A nanobody on a charged helix of a SAM-dependent methyltransferase

The chemical problem here is a crowded patch of mixed character. The site is mostly one face of a helix, rich in glutamates, with a lysine among them, a lone isoleucine offering a little grease, and a serine and some loop and strand residues at one end. A binder has to answer negative charge along most of the helix, positive charge at one point, and a small hydrophobic spot in between, all at once.

The target is a SAM-dependent methyltransferase from Peptoniphilaceae, an enzyme of the family that moves methyl groups from S-adenosylmethionine onto other molecules; the chain used may be a single domain of it. The binder is a nanobody, 112 residues long. Every structure and every effect I describe is computed, the effects resting on a structure prediction model's own score for the interface, and none of it is measured. Residues are counted straight along each chain, not by an antibody numbering scheme.

The target chain reads: MDYQIYFIPTPIGNLEDMTIRAINTLKKVDIIACEDTRESKKLLDYYEINKPLTSYHKFNETSKSIEIIENVKEGKTYGVITDQGMPGISDPGHILIKQCIEENVSYTILPT

The starting nanobody reads: EVQLVESGGGLVQAGGSLRLSCVASGIKGSLKNMAWYRQPPGNERDWVATITRYGTYYADSVKGRFTVSRDNAKNTLYLQMNSLEPEDTATYYCWDVSREIWGQGTLVTVSS

In silico complex, binder last:
Amino acid sequence: MDYQIYFIPTPIGNLEDMTIRAINTLKKVDIIACEDTRESKKLLDYYEINKPLTSYHKFNETSKSIEIIENVKEGKTYGVITDQGMPGISDPGHILIKQCIEENVSYTILPT
Amino acid sequence: EVQLVESGGGLVQAGGSLRLSCVASGIKGSLKNMAWYRQPPGNERDWVATITRYGTYYADSVKGRFTVSRDNAKNTLYLQMNSLEPEDTATYYCWDVSREIWGQGTLVTVSS
């Protein structure tokens, strides 16, 4: 894996929009963070992706970002599923991306 | 079956101090990543502090005044709050980051 954190934009409820690259990346990461683990599990099961899920949303993003950064420094890799949004205004990644920069954690945002 | 119960809230004069406790019950093992959040009246829940095995982290508004700590033998999380201000008035919630469990909250009121 070339990066410690992969941000994976995906539209909620549209299974046809997930790219082959996104699916393959999610199959390789250690842990998947998503806003609604129940809803994301349906999508992931459809693509036969069996990975631990953790929630990451507005109400826990600060404390969860700290946990994610610590885990990637220990050698874990994360896929972070985000809603499609405007470039540079993505809410789910804002605090986590800031922490990546401050802590020198490598990340990328996969194309949609 | 895991429960978090906060205590130690109350009415305190500006400039005063309080110590909040959060006792975890029904846990097999020790506390992991833990956090304090607070909800001021009429506002959303805000992050206050996080403790992990690697360190402690604080919101800018409480740095130097609040200290998070824990006693793993007692499965108890603490928040020492010093130099309290009226803006610290809120319901304080314990949050188990890893297990994703909220406590019921304890009210802190700071009077002028």
């Amino acid at each position: 894996m070339d990066y410690q954190i992969y941000f994976i934009p995906t539209p909620i409820g549209n299974l046809e929009d997930m790219t082959i690259r996104a699916i393959n990346t999610l199959k390789k990461v250690d842990i998947i963070a998503c806003e609604d683990t129940r809803e994301s599990k349906k999508l992931l099961d459809y693509y036969e992706i069996n990975k631990p899920l953790t929630s990451y949303h507005k109400f826990n993003e600060t404390s969860k970002s700290i946990e994610i950064i610590e885990n990637v420094k220990e050698g874990k890799t994360y896929g972070v599923i985000t809603d499609q949004g405007m470039p540079g205004i993505s809410d789910p990644g804002h605090i986590l991306i800031k922490q990546c920069i401050e802590e020198n954690v490598s990340y990328t945002i996969l194309p949609t | 079956e895991v429960q978090l119960v906060e205590s130690g809230g109350g009415l305190v004069q500006a400039g005063g101090s309080l110590r909040l406790s959060c006792v975890a019950s029904g846990i097999k093992g020790s506390l992991k990543n833990m956090a304090w959040y607070r909800q001021p009246p009429g506002n959303e829940r805000d992050w206050v502090a996080t403790i992990t095995r690697y360190g402690t982290y604080y919101a800018d508004s409480v740095k130097g005044r609040f200290t998070v700590s824990r006693d793993n033998a007692k499965n108890t999380l603490y928040l020492q709050m010093n130099s309290l201000e009226p803006e610290d008035t809120a319901t304080y919630y314990c949050w188990d980051v890893s297990r994703e469990i909220w406590g019921q909250g304890t009210l802190v009121t700071v009077s002028s």

Let me place the main contacts in the starting model. In the third loop, CDR3, the binder's Glu100 forms a salt bridge with the target's Lys64 and hydrogen bonds with Thr54 and Ser55. Val97 packs against Ser63, Lys64 and Glu67, Ser98 hydrogen-bonds to Glu67, and Trp95 sits on Asn60. In CDR2, Thr50 and Tyr57 meet Ile66, Thr52 and Tyr57 bond to Glu70, and Arg53 and Tyr54 reach Glu74. Asn33, in CDR1, also bonds to Glu67.

The first candidate carries Y54H+V97H. In the starting design, Tyr54 packs on the target's Glu70 and Glu74 and hydrogen-bonds to Glu74, while Val97 packs on Ser63, Lys64 and Glu67 and its backbone bonds to Lys64. Relative to the starting design, Y54H+V97H is predicted to disfavor complex formation with the target, by a plain margin. The start remains the best design so far. The model isn't sure how this variant docks, so there are no new contacts to read. One possible reason is that histidine is more polar than the valine it replaces at a packed position, but the two mutations arrive together and can't be separated.

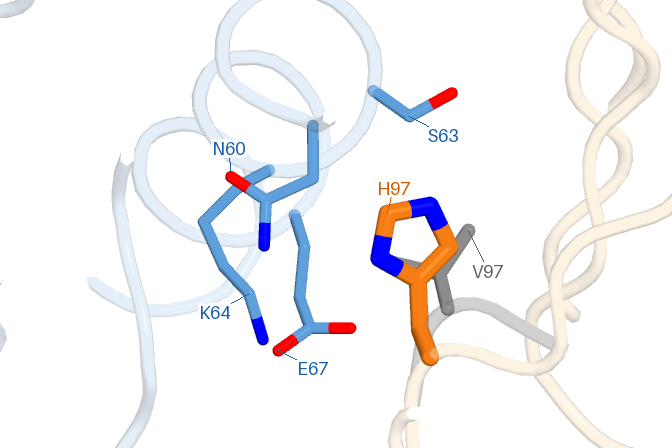
V97H in close-up, with the old side chain gray, the new one orange and the target's Asn60, Ser63, Lys64 and Glu67 blue. Dashes in these pictures mark polar contacts in a single prediction; the text counts only contacts that most of the models share.

Next comes S98V+E100R, again on the starting design. Ser98 gives a hydrogen bond to the target's Glu67. Glu100 holds the salt bridge to Lys64 and the bonds to Thr54 and Ser55, including one to the backbone of Ser55. The prediction is that S98V+E100R greatly diminishes affinity, and the start stands. The placement of the variant is too uncertain to list contacts. A likely contributor is charge: arginine puts a positive group where the glutamate had been paired with a lysine.

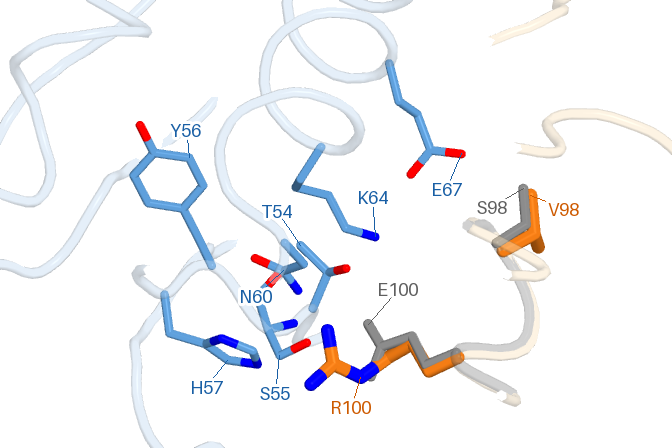
S98V+E100R laid onto the earlier design's pose, near the target's Thr54, Ser55, Lys64 and Glu67.

The third candidate has a single mutation, S98D, so whatever happens belongs to it. The serine it replaces is the one bonded to the target's Glu67. In this binder, S98D is predicted to reduce binding, and by a large amount. We stay with the start. Again the model settles on no trustworthy pose. The simplest inference is repulsion, since aspartate brings a negative charge up to a glutamate.

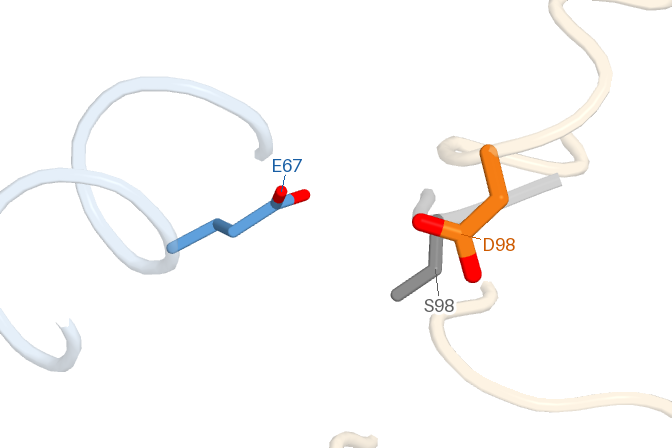
S98D in close-up beside the target's Glu67.

Now T50K+Y57H. Both old residues pack on the target's Ile66, and Tyr57 also hydrogen-bonds to Glu70. Change: T50K+Y57H. Predicted effect on the binder's hold on the target: much looser. The start is still the best design so far. Contacts can't be assigned with confidence here. Lysine may be a poor neighbor for an isoleucine, being charged, though the loss of Tyr57 could matter just as much.

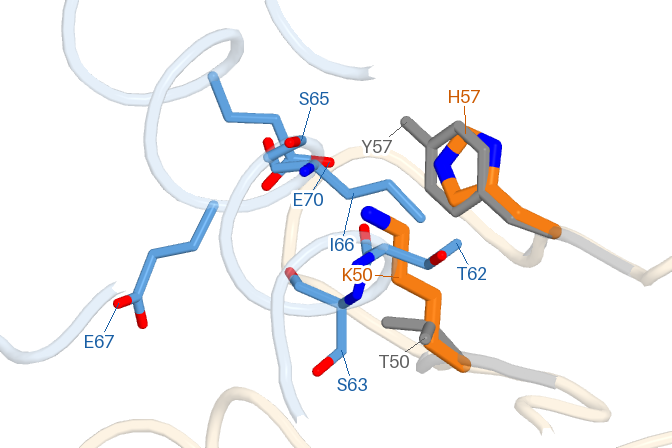
T50K+Y57H laid onto the earlier design's pose, near the target's Ser63, Ile66, Glu67 and Glu70.

The fifth candidate is T50V+R53K. Thr50 packs on the target's Ile66, and Arg53 makes a salt bridge with Glu74. Relative to the starting design, T50V+R53K is predicted to favor complex formation with the target, a plain improvement, and it becomes the best design so far. In the new model Val50 packs on both Ser63 and Ile66, and Lys53 keeps the salt bridge to Glu74. Both replacements suit their surroundings, a greasy side chain by the isoleucine and a positive one by the glutamate, but nothing here says which of them helps.

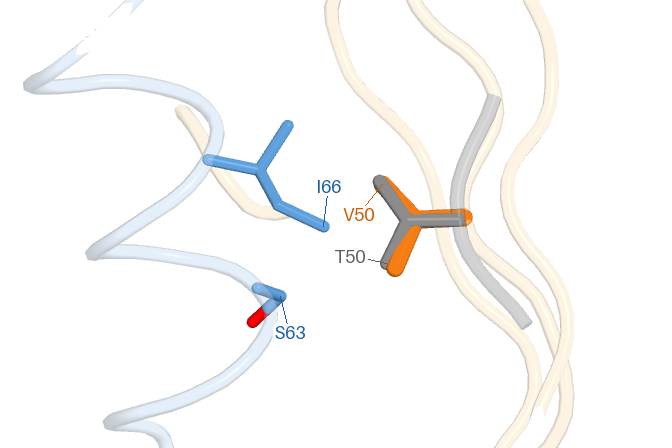
T50V in close-up, with the target's Ser63 and Ile66.

From that design we try Y54D+E100R. Tyr54 is the residue touching the target's Glu70 and Glu74, and Glu100 is the partner of Lys64, Thr54 and Ser55. Y54D+E100R is expected to diminish affinity severely. The T50V+R53K design is kept. The pose is not dependable, so the reasoning rests on charge alone: the aspartate would face glutamates and the arginine would face a lysine, which puts like against like at both places.

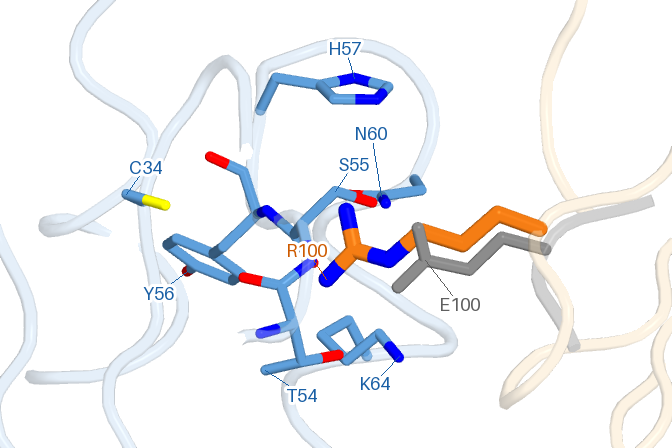
E100R laid onto the earlier design's pose, near the target's Thr54, Ser55, Asn60 and Lys64.

Next, V50N+Y54K. Val50 packs on the target's Ser63 and Ile66; Tyr54 packs on Glu70 and Glu74 and bonds to Glu74. In this binder, V50N+Y54K is not predicted to alter binding noticeably, so the best design so far is unchanged. The contacts themselves do change. The side chain of Asn50 now hydrogen-bonds to the backbone of Ser63 while still packing on Ser63 and Ile66. Lys54 packs on the same two glutamates and makes a salt bridge with Glu74, and the binder's Trp47 gains contact with Ile66. On paper that looks like more, yet the prediction stays level. Perhaps the new polar contacts only pay for what they replace.

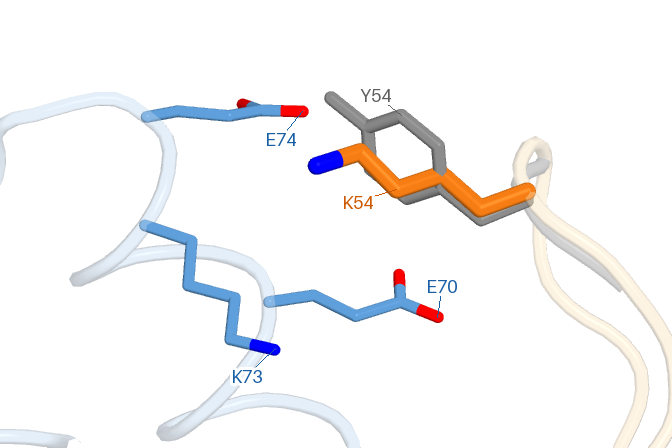
Y54K in close-up, with the target's Glu70, Lys73 and Glu74.

The eighth candidate is T52I+S98R. Thr52 packs on the target's Glu70 and hydrogen-bonds to it, and Ser98 bonds to Glu67. Change: T52I+S98R. Predicted effect on the binder's hold on the target: far looser. Nothing is carried forward. No reliable contacts come with this one. Isoleucine cannot offer Glu70 a side-chain hydrogen bond, which may be part of the story; the arginine's share is unknown.

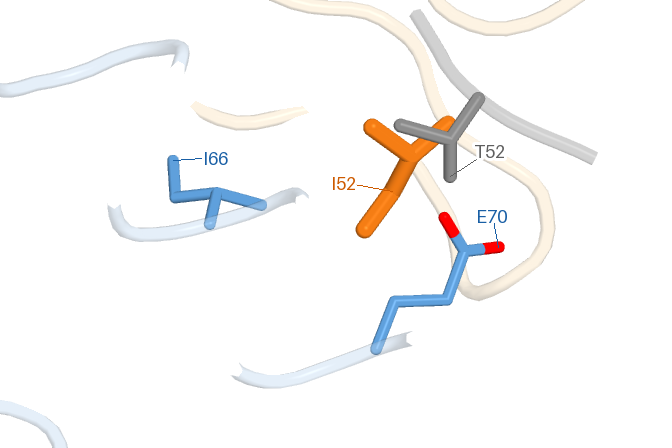
T52I in close-up, with the target's Ile66 and Glu70.

Now a familiar mutation in new company, Y54H+S98T. Tyr54 still touches the target's Glu70 and Glu74, and Ser98 still bonds to Glu67. Relative to the best design so far, Y54H+S98T is predicted to favor complex formation with the target, plainly so, and it is the new best. His54 packs on Glu70 and keeps a hydrogen bond to Glu74, and Thr98 keeps the bond to Glu67. Both swaps preserve the polar link their predecessors had, which may be why they are tolerated, but the contacts don't show where the gain comes from.

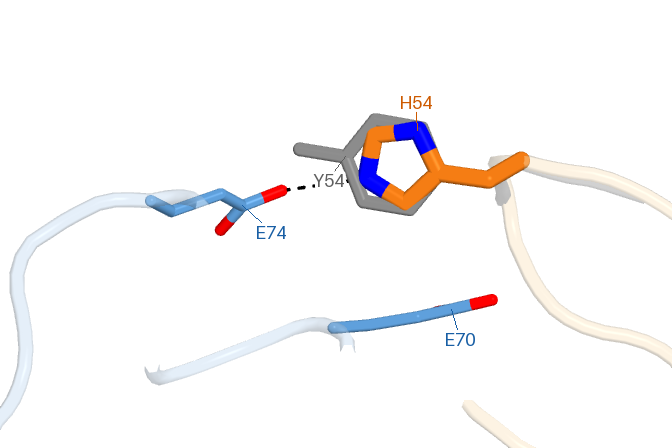
Y54H in close-up, with the target's Glu70 and Glu74.

The next candidate is N33G+E100Y. Asn33 hydrogen-bonds to the target's Glu67, and Glu100 does its usual work at Lys64, Thr54 and Ser55. N33G+E100Y is predicted to diminish affinity by a wide margin, and the Y54H+S98T design stays in front. The model can't place this variant confidently. Glycine has no side chain to bond with and tyrosine has no negative charge to offer the lysine, so either change could plausibly hurt.

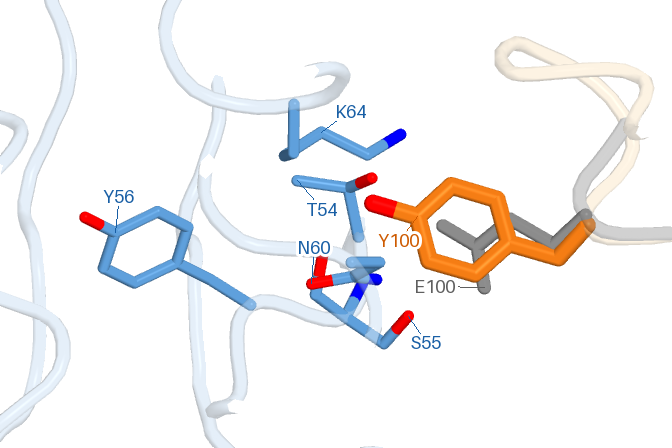
E100Y laid onto the earlier design's pose, near the target's Thr54, Ser55, Asn60 and Lys64.

The next mutation stands alone: W95T. Trp95 packs on the target's Asn60 and hydrogen-bonds to Ser63. In this binder, W95T is predicted to boost binding, by a plain margin, and we carry it forward. Yet the new threonine makes no lasting contact with the target at all. So a contact list that gets shorter goes with a better prediction, and the contacts do not explain it.

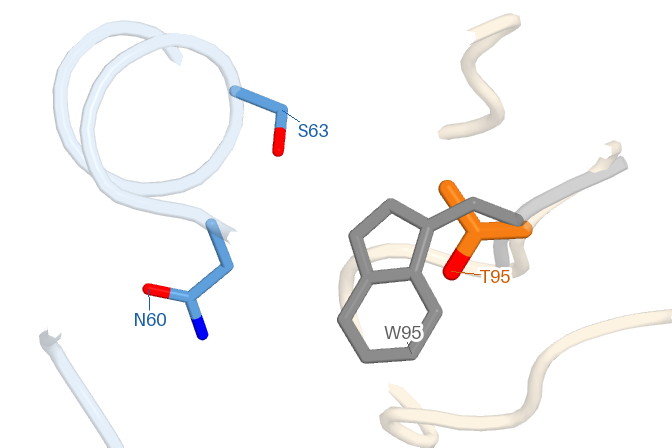
W95T in close-up, with the target's Asn60 and Ser63.

Next, N33R+T98Y. Both old residues hydrogen-bond to the target's Glu67. Change: N33R+T98Y. Predicted effect on the binder's hold on the target: much looser. The W95T design remains the best so far. The docking is again too uncertain to interpret. Arginine's charge ought to please a glutamate, so charge is not the obvious culprit; two much larger side chains around one residue may simply be too many.

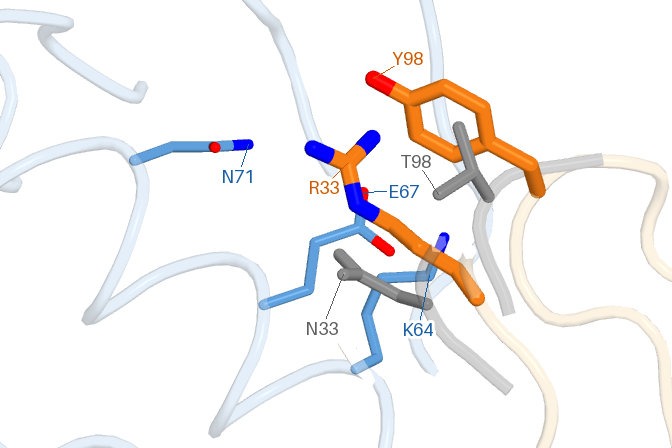
N33R+T98Y in close-up, with the target's Lys64, Glu67 and Asn71.

Another single mutation follows, T52Y. Thr52 packs on the target's Glu70 and hydrogen-bonds to it. Relative to the best design so far, T52Y is predicted to disfavor complex formation with the target, strongly, and it is set aside. This time we can see the contacts. Tyr52 packs on Glu67 and Glu70 and finds a hydrogen bond with Asn71, but the binder's Lys53 loses its salt bridge to Glu74. The larger ring probably disturbs its neighborhood, and its new contacts don't make up for that.

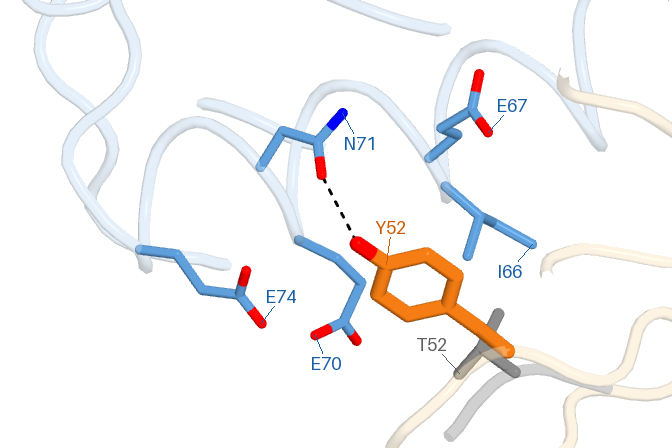
T52Y in close-up, with the target's Ile66, Glu67, Glu70, Asn71 and Glu74.

Then Y57S+T98R. Tyr57 packs on the target's Ile66 and bonds to Glu70, and Thr98 bonds to Glu67. Y57S+T98R is predicted to diminish affinity heavily, so the best design so far is unchanged. Ser57 no longer holds on to the target. Arg98 meets Glu67 only through its backbone, Val50 gives up Ser63, and His54 gives up its bond to Glu74, while Asn33 gains one to Glu70. Serine is much smaller than tyrosine, which likely explains the empty space at 57; how the damage divides between the two mutations is open.

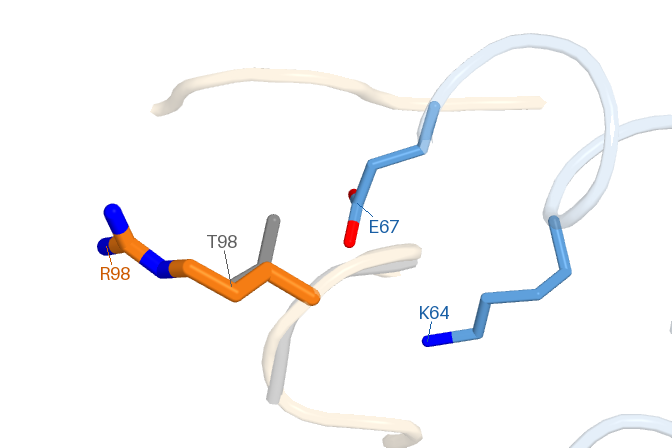
T98R in close-up, with the target's Lys64 and Glu67.

The next candidate returns to position 95, with G55R+T95Y. Neither Gly55 nor Thr95 has a steady contact with the target. In this binder, G55R+T95Y is predicted to boost binding, again plainly, and it becomes the best design so far. Tyr95 packs on the target's Asn60 and hydrogen-bonds to it, Arg55 just grazes Glu70, and Asn33 now packs on Glu67 as well. Tyrosine can both pack and hydrogen-bond, which may suit Asn60, but the arginine could be contributing too.

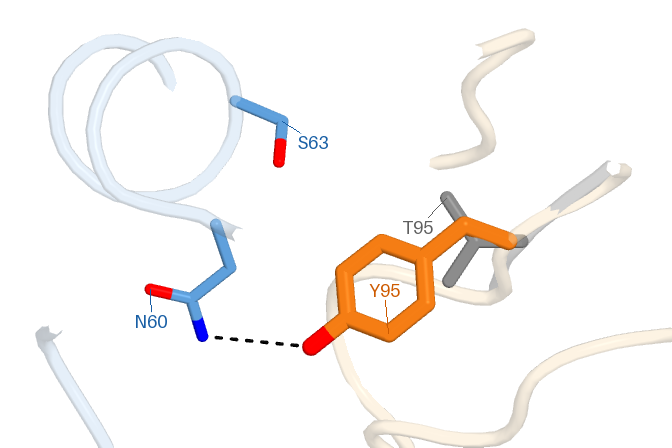
T95Y in close-up, with the target's Asn60 and Ser63.

Next is A35K+E100N. Ala35 has only a marginal contact with the target's Ser63, while Glu100 is tied to Lys64, Thr54 and Ser55. Change: A35K+E100N. Predicted effect on the binder's hold on the target: very much looser. We keep the G55R+T95Y design. No pose is firm enough to describe. Asparagine is polar but uncharged, so it can't replace the salt bridge to Lys64, though the bulky lysine at 35 may share the blame.

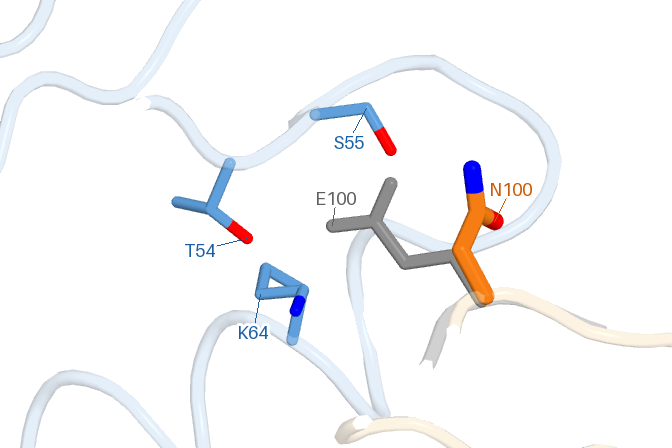
E100N laid onto the earlier design's pose, near the target's Thr54, Ser55 and Lys64.

Now T52Q+V97R. Thr52 packs on and bonds to the target's Glu70; Val97 packs on Ser63, Lys64 and Glu67, with its backbone bonded to Lys64. Relative to the best design so far, T52Q+V97R is predicted to disfavor complex formation with the target by a large margin, and it goes no further. The contacts can't be trusted here either. An arginine set beside Lys64 may meet repulsion, but the glutamine is a second suspect.

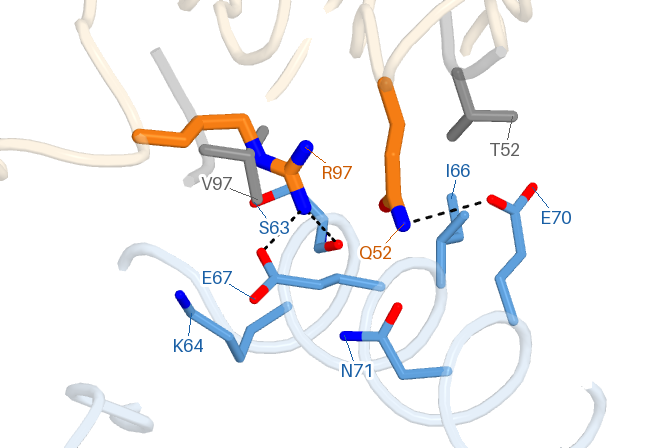
T52Q+V97R in close-up, with the target's Ser63, Lys64, Glu67 and Glu70.

A milder-looking pair follows, T52S+T98I. The two threonines bond to the target's Glu70 and Glu67 respectively, and Thr52 also packs on Glu70. T52S+T98I is predicted to diminish affinity, plainly though not drastically, and the best design so far holds its place. Ser52 keeps the hydrogen bond to Glu70 but not the packing. Ile98 only skims Glu67, and Asn33 stops packing there. Isoleucine has no polar group to give the glutamate, which is a reasonable part of the explanation.

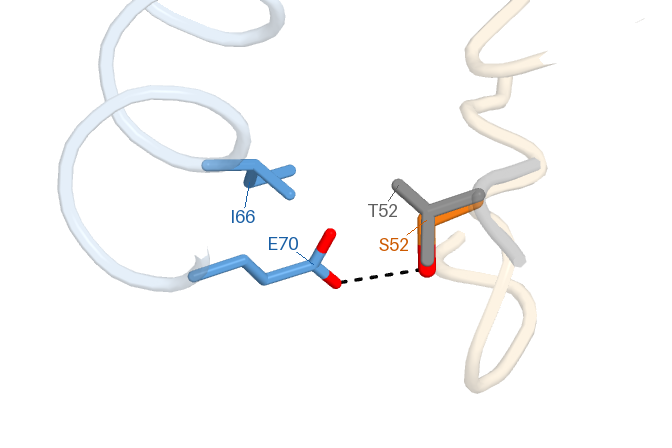
T52S in close-up, with the target's Ile66 and Glu70.

The last candidate is V50T, alone. Val50 packs on the target's Ser63 and Ile66. In this binder, V50T is not predicted to alter binding to any real extent, so the valine stays. Thr50 still packs on Ile66 and drops Ser63, while Trp47 picks up Ile66. The two side chains are similar in size, and that may be enough. It also warns us not to credit valine with the earlier gain of T50V+R53K.

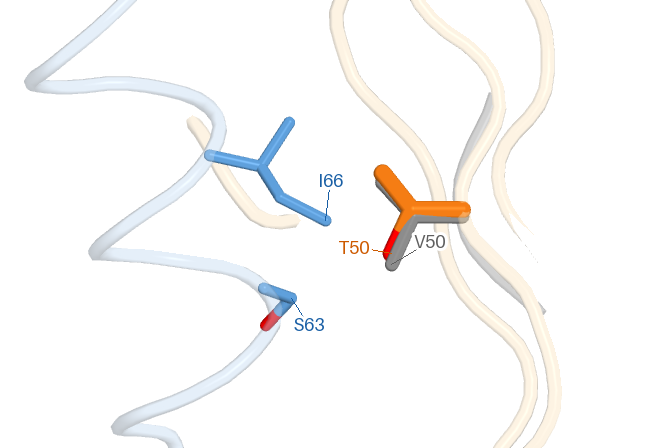
V50T in close-up, with the target's Ser63 and Ile66.

So the overall best is the G55R+T95Y design. Against the start it carries T50V+R53K+Y54H+G55R+W95Y+S98T, and its predicted improvement over the start is large.

The final nanobody reads: EVQLVESGGGLVQAGGSLRLSCVASGIKGSLKNMAWYRQPPGNERDWVAVITKHRTYYADSVKGRFTVSRDNAKNTLYLQMNSLEPEDTATYYCYDVTREIWGQGTLVTVSS

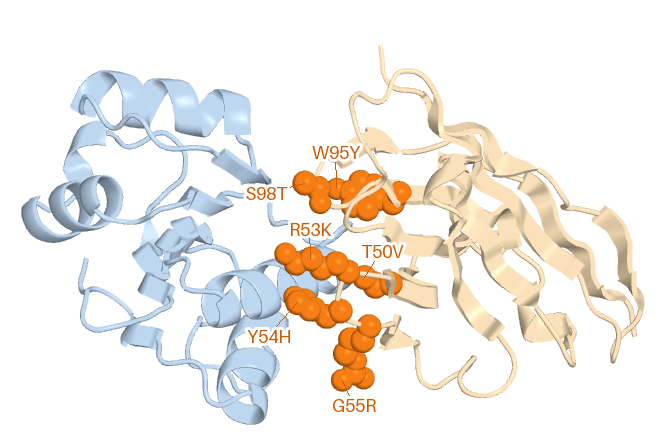
The whole final complex, target pale blue and binder pale orange, with the side chains that differ from the start as orange spheres.

What does this target want from a binder, as far as the predictions go? At the lysine end, they favor a glutamate at 100, facing Lys64, Thr54 and Ser55. Arginine, tyrosine and asparagine there all go with heavy predicted losses, though always alongside another mutation. Beside it, they favor a small hydrophobic residue at 97; histidine and arginine both come with losses, also in pairs.

Around Glu67, position 98 wants something small with a hydroxyl, serine or threonine. Aspartate fails in the predictions on its own, and valine, isoleucine, tyrosine and arginine do poorly in combination. Asn33 is best left alone on present evidence, although its replacements were never tested singly.

Along the glutamates, threonine at 52 suits Glu70. Tyrosine is predicted to be much worse by itself, and isoleucine, glutamine and serine appear only in losing pairs. Position 53 works with a positive charge facing Glu74. Position 54 is more forgiving: histidine and lysine can both serve, while aspartate is a poor bet among so many acids. Tyr57, touching both Ile66 and Glu70, looks worth keeping, with the usual doubt about paired changes.

At 50, by Ile66, valine and threonine are predicted to be nearly equal, and lysine is the one to avoid. At 95, threonine beats tryptophan in the predictions, and tyrosine then does well together with Arg55, but tyrosine and tryptophan never meet head to head. The general habit to take away is to match charge first, keep side chains small around Glu67 and Glu70, and remember that more contacts do not always mean a better predicted binder.